The target was an ACB domain-containing protein from Opisthokonta, possibly a single domain of it: MSDPASTGNSDFIKAAADVKNLATKPNNEELLQLYALFKQSISGDNTSACPGMFDLQGKAKWSAWEKVKGTSKEDAQAQYIALVKQLQGKN

The starting binder was a 120-residue nanobody: QWQLVESGGGLVQAGGSLRLSCTASGFTVSNAVNAWYRQTAGNEREWVAFITPDGITDYAKSVKGRFTISRDNAKNTVYLQMNSLKPEDTAVYYCATDLSRLGSRSKMHWGQGTPVTVSS

Computed backbone of the complex, before any changes:
Amino acid sequence: MSDPASTGNSDFIKAAADVKNLATKPNNEELLQLYALFKQSISGDNTSACPGMFDLQGKAKWSAWEKVKGTSKEDAQAQYIALVKQLQGKN
Amino acid sequence: QWQLVESGGGLVQAGGSLRLSCTASGFTVSNAVNAWYRQTAGNEREWVAFITPDGITDYAKSVKGRFTISRDNAKNTVYLQMNSLKPEDTAVYYCATDLSRLGSRSKMHWGQGTPVTVSS
Repeated sequence: MSDPASTGNSDFIKAAADVKNLATKPNNEELLQLYALFKQSISGDNTSACPGMFDLQGKAKWSAWEKVKGTSKEDAQAQYIALVKQLQGKN
Repeated sequence: QWQLVESGGGLVQAGGSLRLSCTASGFTVSNAVNAWYRQTAGNEREWVAFITPDGITDYAKSVKGRFTISRDNAKNTVYLQMNSLKPEDTAVYYCATDLSRLGSRSKMHWGQGTPVTVSS
């Protein structure tokens, strides 16, 4: 998978690093939002196959990414940065 | 400690409706991926529907448009509303939950099942 550096967006790269050090660990809803925006920021629209029948985590991640389809990479990066900043404020 | 209890199954005429319930104890359904599966005699379980922590739902082709999965967080319960039932919907219905933190190893938990029979 591509890493955040491939975007050339230093604010996004910093946000991706900062999310790993959040004082309060994100819950599954927040993790899904972070995942979807991260994938959209780097890879753009979801073109992957839906995961297998018994892979509920995979289905959830796939669906979250599918939901943000159509968001530009740049807009997804901005939304990701805002989300990380919001999560940092929850402490 | 963790339990999933299904209810609402029974005998219904083709074209009828049933609502299945899956009440959880020992964990909170809103923080998990919840799903319904079904199994007919002699076959493997098949996925029917899921609902994610952020509220995304999806359905198997055979039930899309007829079945609706939903969640009542206050009652810690996941529902499957089954409308326009057909004889081929006859099965034992299981609720299933993945309680794992996203990104960690997946671990599925299953209820005991509730039988549904749709007569022609």

The site was largely helical and drew on two stretches of the target, Lys25 to Gln33 and Met53 to Lys67. The nanobody's CDR2 lay across target Glu29, Leu32, Ala60 and Ser63, while CDR3 made backbone hydrogen bonds to target Asn28 and Gln57. CDR1 and CDR3 together surrounded target Leu56, and framework aromatics covered target Met53 and Phe54.

Numbering runs sequentially along each chain and follows no antibody scheme. All structures were computer models, and all effects on binding were predicted from them, with nothing measured. Each step made one substitution in the working design, the best variant up to that point.

## Step 1: R101P

The CDR3 substitution R101P was predicted to be damaging. Arg101 had rested against target Lys25 and Leu31 and hydrogen-bonded to the backbone of target Pro26. The proline variant could not be placed reliably on the target. Proline cannot donate a hydrogen bond and also constrains the backbone, and either property may have mattered.

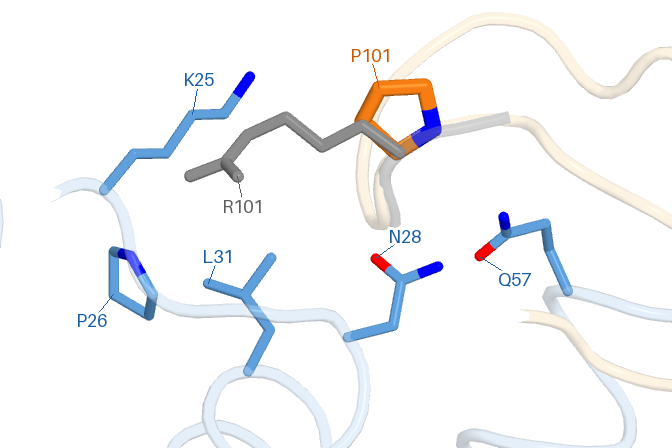
R101P is shown with the old side chain in gray, the new one in orange, and target Lys25, Pro26, Asn28, Leu31 and Gln57 in blue. In every panel, a dashed line is a polar contact in that particular model; a bond that most other predictions lack is treated as absent in the text.

## Step 2: D54K

With D54K in CDR2, predicted affinity decreased. Asp54 had sat against target Glu29 and Leu32, so a positive charge might have seemed a good partner for the glutamate. Yet the lysine variant gave no dependable binding geometry, suggesting that charge pairing alone did not satisfy this patch.

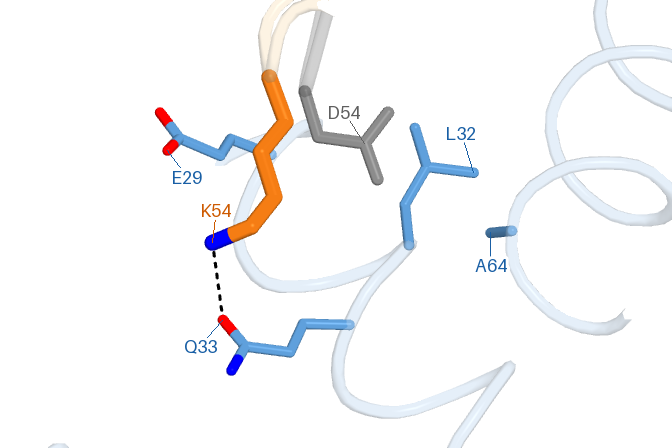
D54K appears beside target Glu29, Leu32, Gln33 and Ala64.

## Step 3: S106K

S106K, in CDR3, ranked lower than the starting design. Ser106 had only grazed target Gln57, and the lysine variant's placement was uncertain. So small an original contact did not explain the loss.

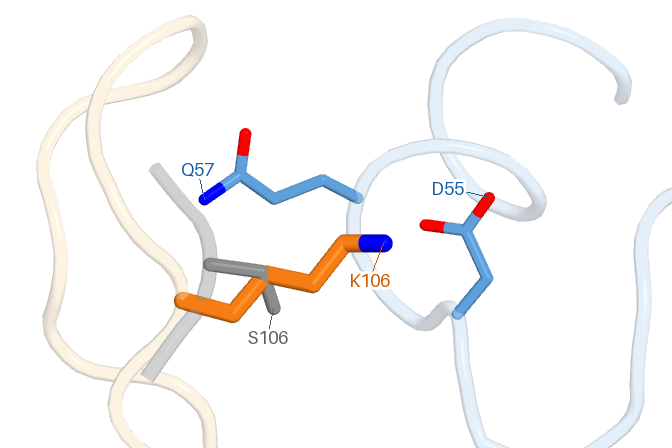
S106K is drawn with target Asp55 and Gln57.

## Step 4: L102D

L102D was expected to reduce affinity sharply. From CDR3, Leu102 had nestled among target Leu31, Leu32, Gln57 and Lys61, with its backbone hydrogen-bonded to target Asn28. No convincing complex emerged with aspartate. The likely cost was losing a nonpolar contact while pushing a carboxylate, which prefers water, against the target's leucines.

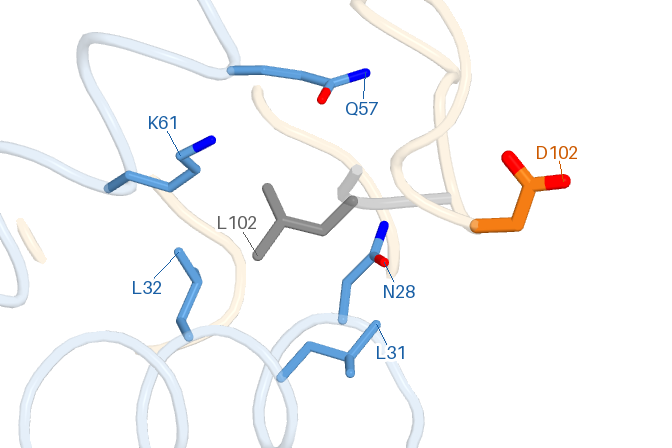
The L102D variant is laid onto the earlier pose, among target Asn28, Leu31, Leu32, Gln57 and Lys61.

## Step 5: D54Y

Tyrosine in CDR2, D54Y, lowered predicted affinity. The model was too uncertain to show what replaced the aspartate's contacts with target Glu29 and Leu32, though a broad, rigid ring may have fitted poorly. The starting sequence remained the working design.

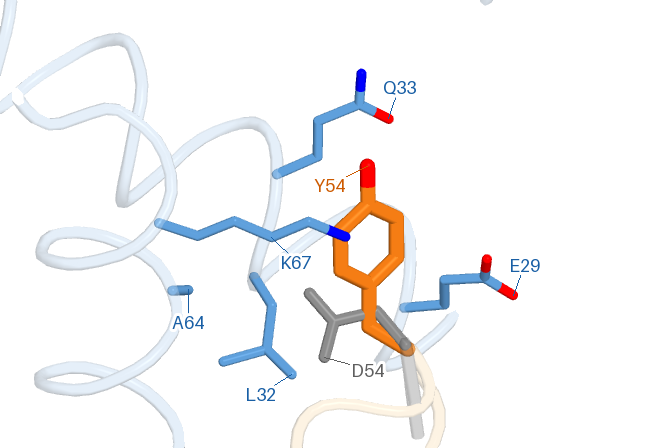
D54Y is shown near target Glu29, Leu32, Gln33, Ala64 and Lys67.

## Step 6: G103D

G103D in CDR3 was predicted to be advantageous and entered the working design. Gly103 had made a backbone hydrogen bond to target Gln57, whereas Asp103 leaned on target Leu31. The backbone of binder Arg101 now bonded to that glutamine. Binder Asn31 and Leu102 both gained packing against target Asn28, although Leu102 no longer packed against target Lys61.

Aspartate is no natural partner for leucine, so the benefit probably came from the loop settling differently once its flexible glycine was replaced.

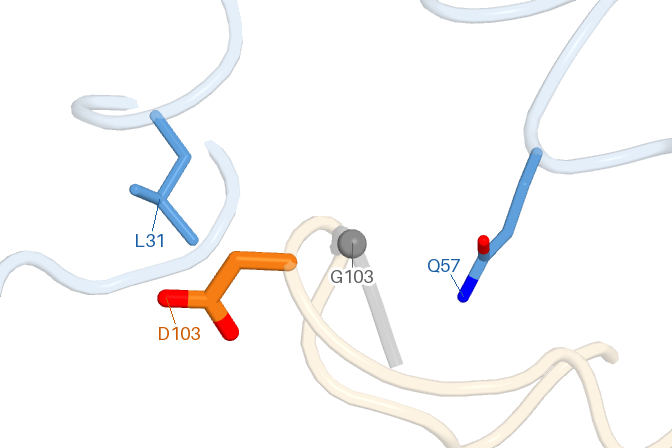
G103D is drawn alongside target Leu31 and Gln57.

## Step 7: N31T

The CDR1 substitution N31T ranked lower than the new working design. Asn31 had packed against target Asn28 and shared hydrogen bonds with it involving each residue's backbone. Thr31 held no consistent contact. Binder Pro53 also drew away from target Asn28 and Leu32, and binder Asp54 from that same leucine.

A new backbone hydrogen bond from binder Ser100 to target Gln57 did not make up the difference. Threonine, branched and lacking an amide, apparently could not reproduce the asparagine's fit.

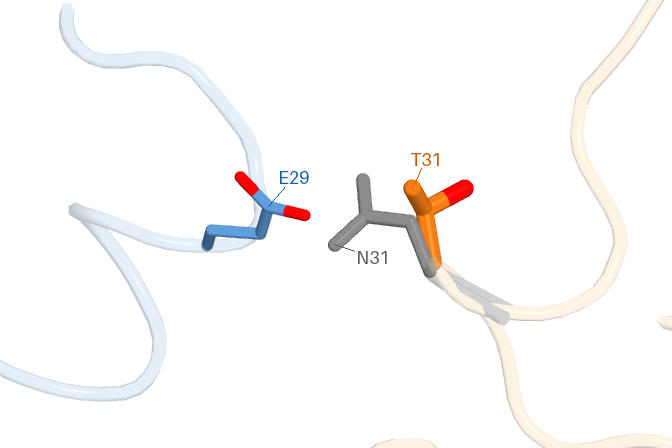
N31T is shown with target Glu29, the old binder laid onto the new pose.

## Step 8: M108F

M108F was predicted to be tolerated, with no clear gain, and methionine stayed. Either side chain at this CDR3 position lay against target Leu56, although with phenylalanine binder Ser106 lost its contact with target Gln57. The ring seemed to supply an equivalent nonpolar surface.

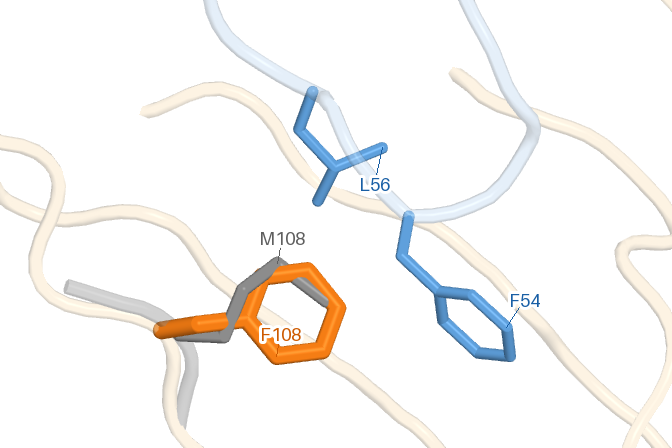
M108F appears next to target Phe54 and Leu56.

## Step 9: I56V

Predicted affinity was essentially unchanged by I56V in CDR2. Binder Ile56 had reached target Ser63, Ala64 and Lys67, while the shorter valine reached only Ser63. The other contacts therefore appeared to contribute little. The working design kept isoleucine.

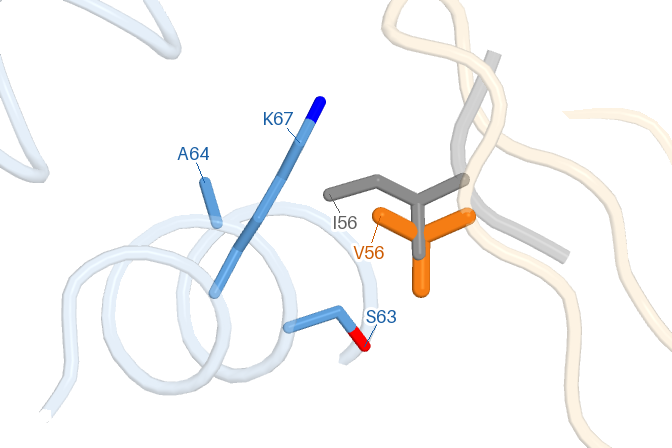
I56V is drawn with target Ser63, Ala64 and Lys67.

## Step 10: M108I

M108I ranked about level with the working design and was not carried forward. Isoleucine met target Leu56 as methionine had. With flexible, aromatic and branched side chains faring alike, this position seemed undemanding about shape, at least among nonpolar residues.

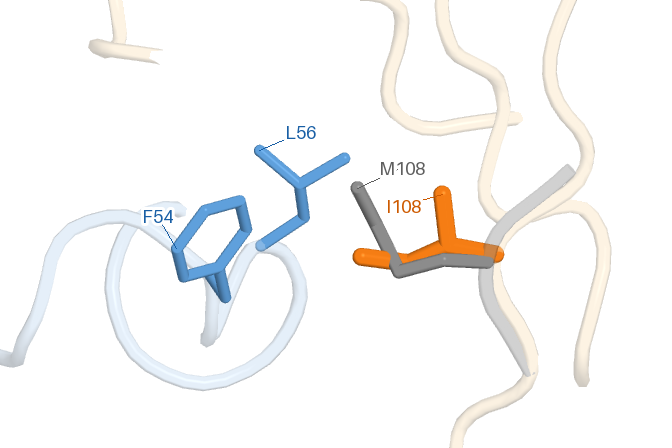
M108I is shown beside target Phe54 and Leu56.

## Step 11: D54L

D54L was expected to enhance affinity and was kept alongside G103D. In the working design, Asp54 had touched only target Leu32, but Leu54 spread across target Glu29, Leu32 and Gln33. Elsewhere, binder Met108 gained contact with target Phe54, while binder Asn31 lost its packing against target Asn28 and its hydrogen bond to that residue's backbone.

Leucine plausibly suited the surface formed by the target's leucine and the aliphatic parts of its polar neighbours. It also removed a negative charge from near the glutamate, though the lysine and tyrosine results argued that this alone was insufficient.

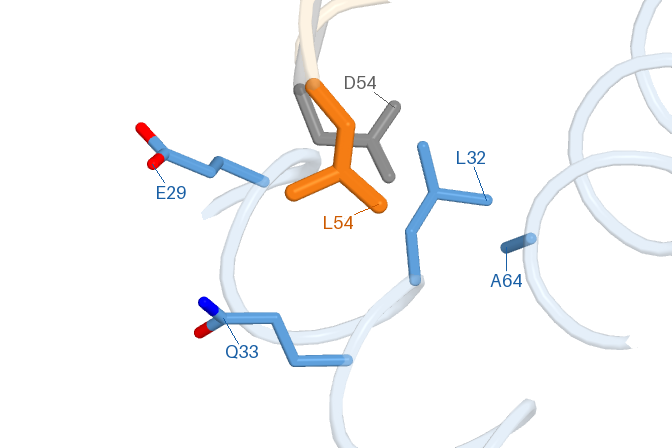
D54L appears with target Glu29, Leu32, Gln33 and Ala64.

## Step 12: L99S

Predicted affinity increased with L99S in CDR3, which joined the working design. Leucine and serine each only brushed target Asn28, so their own contacts did not account for the gain. Binder Asn31, however, recovered its packing against that asparagine and the hydrogen bond to its backbone. The smaller residue may have acted indirectly, by letting CDR1 settle against the target.

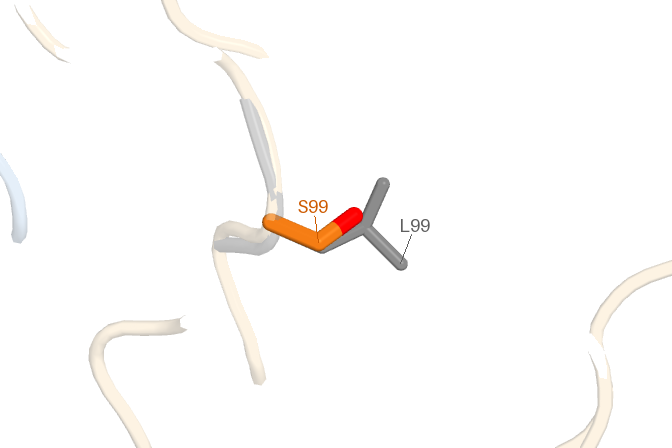
L99S is shown with no target residue close enough to be drawn.

## Step 13: A32Y

A32Y in CDR1 was predicted to be roughly neutral and was not retained. Ala32 had made no lasting target contact, and tyrosine merely skimmed target Asn28. Binder Ser100 gained a hydrogen bond to target Gln57, but binder Ser106 lost contact there, and binder Asn31 gave up the interactions it had just recovered. These changes may have cancelled out.

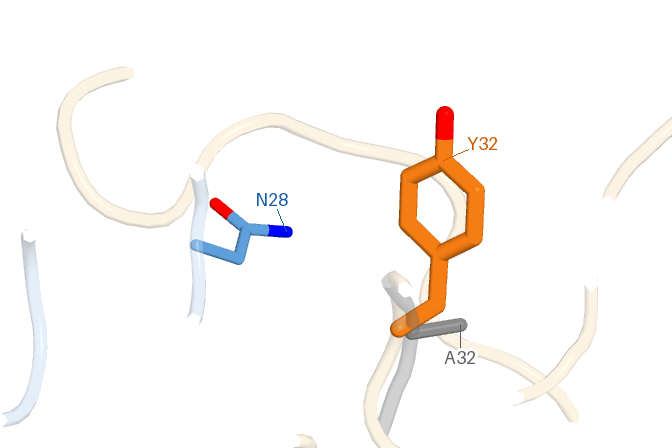
A32Y is drawn near target Asn28.

## Step 14: A35W

A35W was predicted to be severely damaging. Ala35, at the end of CDR1, had sat directly against target Leu56, and the tryptophan variant had no trustworthy placement. With binder Val33, Asp98 and Met108 also gathered around that leucine, an indole probably filled the space the target needed.

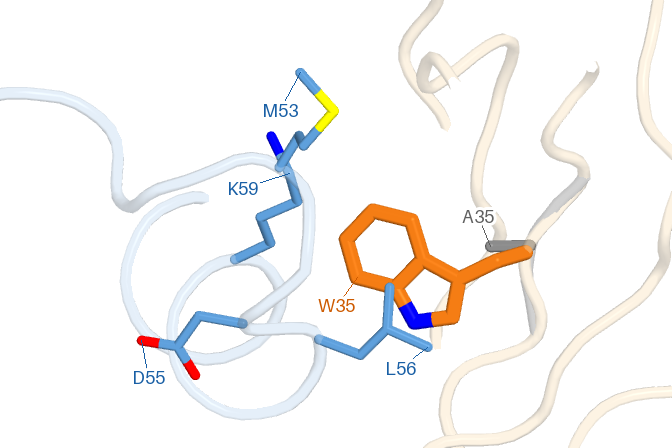
The A35W variant is laid onto the earlier pose, beside target Met53, Asp55, Leu56 and Lys59.

## Step 15: L54Y

L54Y ranked far lower than the working design, in which Leu54 now contacted target Glu29, Leu32, Gln33 and Ala64. Tyrosine kept Leu32 and Gln33 but lost Glu29 and Ala64. As with D54Y, extra bulk did not help, perhaps because a flat ring followed this surface less well than a branched aliphatic chain.

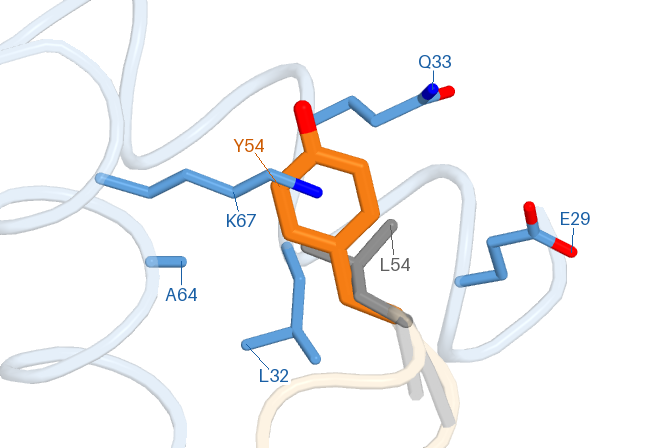
L54Y is shown among target Glu29, Leu32, Gln33, Ala64 and Lys67.

## Step 16: L54S

With L54S, predicted affinity decreased steeply, and leucine stayed. Serine scarcely reached target Glu29 and Leu32 and lost target Gln33 and Ala64 altogether. It was presumably too short and polar to cover the patch, supporting the idea that leucine's advantage came from packing.

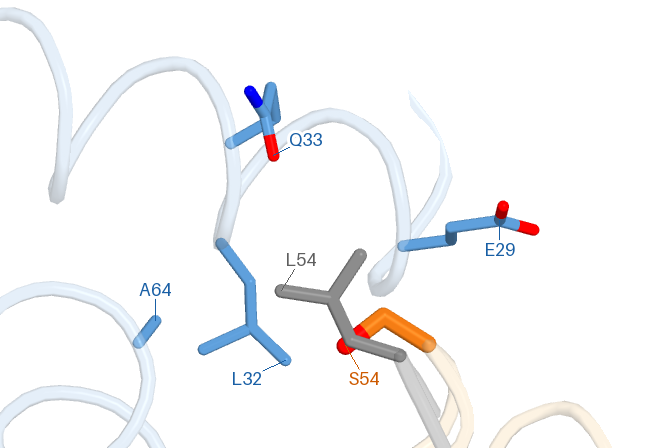
L54S is drawn beside target Glu29, Leu32, Gln33 and Ala64.

## What the predictions favored

The best design combined G103D, D54L and L99S, ranked far higher than the start, and had a confidently modelled interface: QWQLVESGGGLVQAGGSLRLSCTASGFTVSNAVNAWYRQTAGNEREWVAFITPLGITDYAKSVKGRFTISRDNAKNTVYLQMNSLKPEDTAVYYCATDSSRLDSRSKMHWGQGTPVTVSS

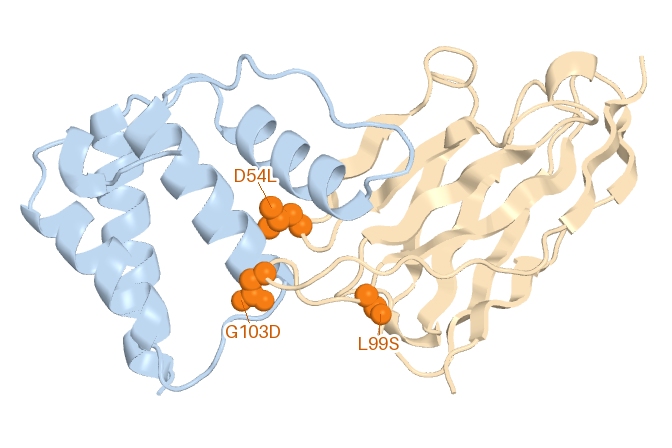
The whole final complex is shown with the target in pale blue, the binder in pale orange, and the side chains changed by D54L, L99S and G103D as orange spheres.

The predictions favored well-fitted aliphatic side chains over target Leu31 and Leu32, supplied by binder Leu54 and Leu102. Around these lay a polar network, with binder Asn31 engaging target Asn28, binder Arg101 reaching the backbone of target Pro26, and the CDR3 backbone bonding to target Asn28 and Gln57. Aspartate at binder position 103 and serine at 99 were preferred, apparently for helping their neighbours make such contacts.

Target Leu56 was accommodated by a small alanine at binder position 35, with methionine, isoleucine or phenylalanine serving about equally at 108. Binder position 56 likewise accepted either isoleucine or valine. Framework Tyr37, Trp47 and Trp110 covered target Met53 and Phe54 in both the starting and final models, but their importance went untested.

The largest predicted penalties came from a negative charge at binder position 102, bulk at 35, and a large ring or small polar residue in place of Leu54. The predictions also argued against lysine at 54 or 106, proline at 101 and threonine at 31. Overall, they favored a binder that covered the target's leucines without crowding them and preserved the hydrogen bonds to target Asn28 and Gln57.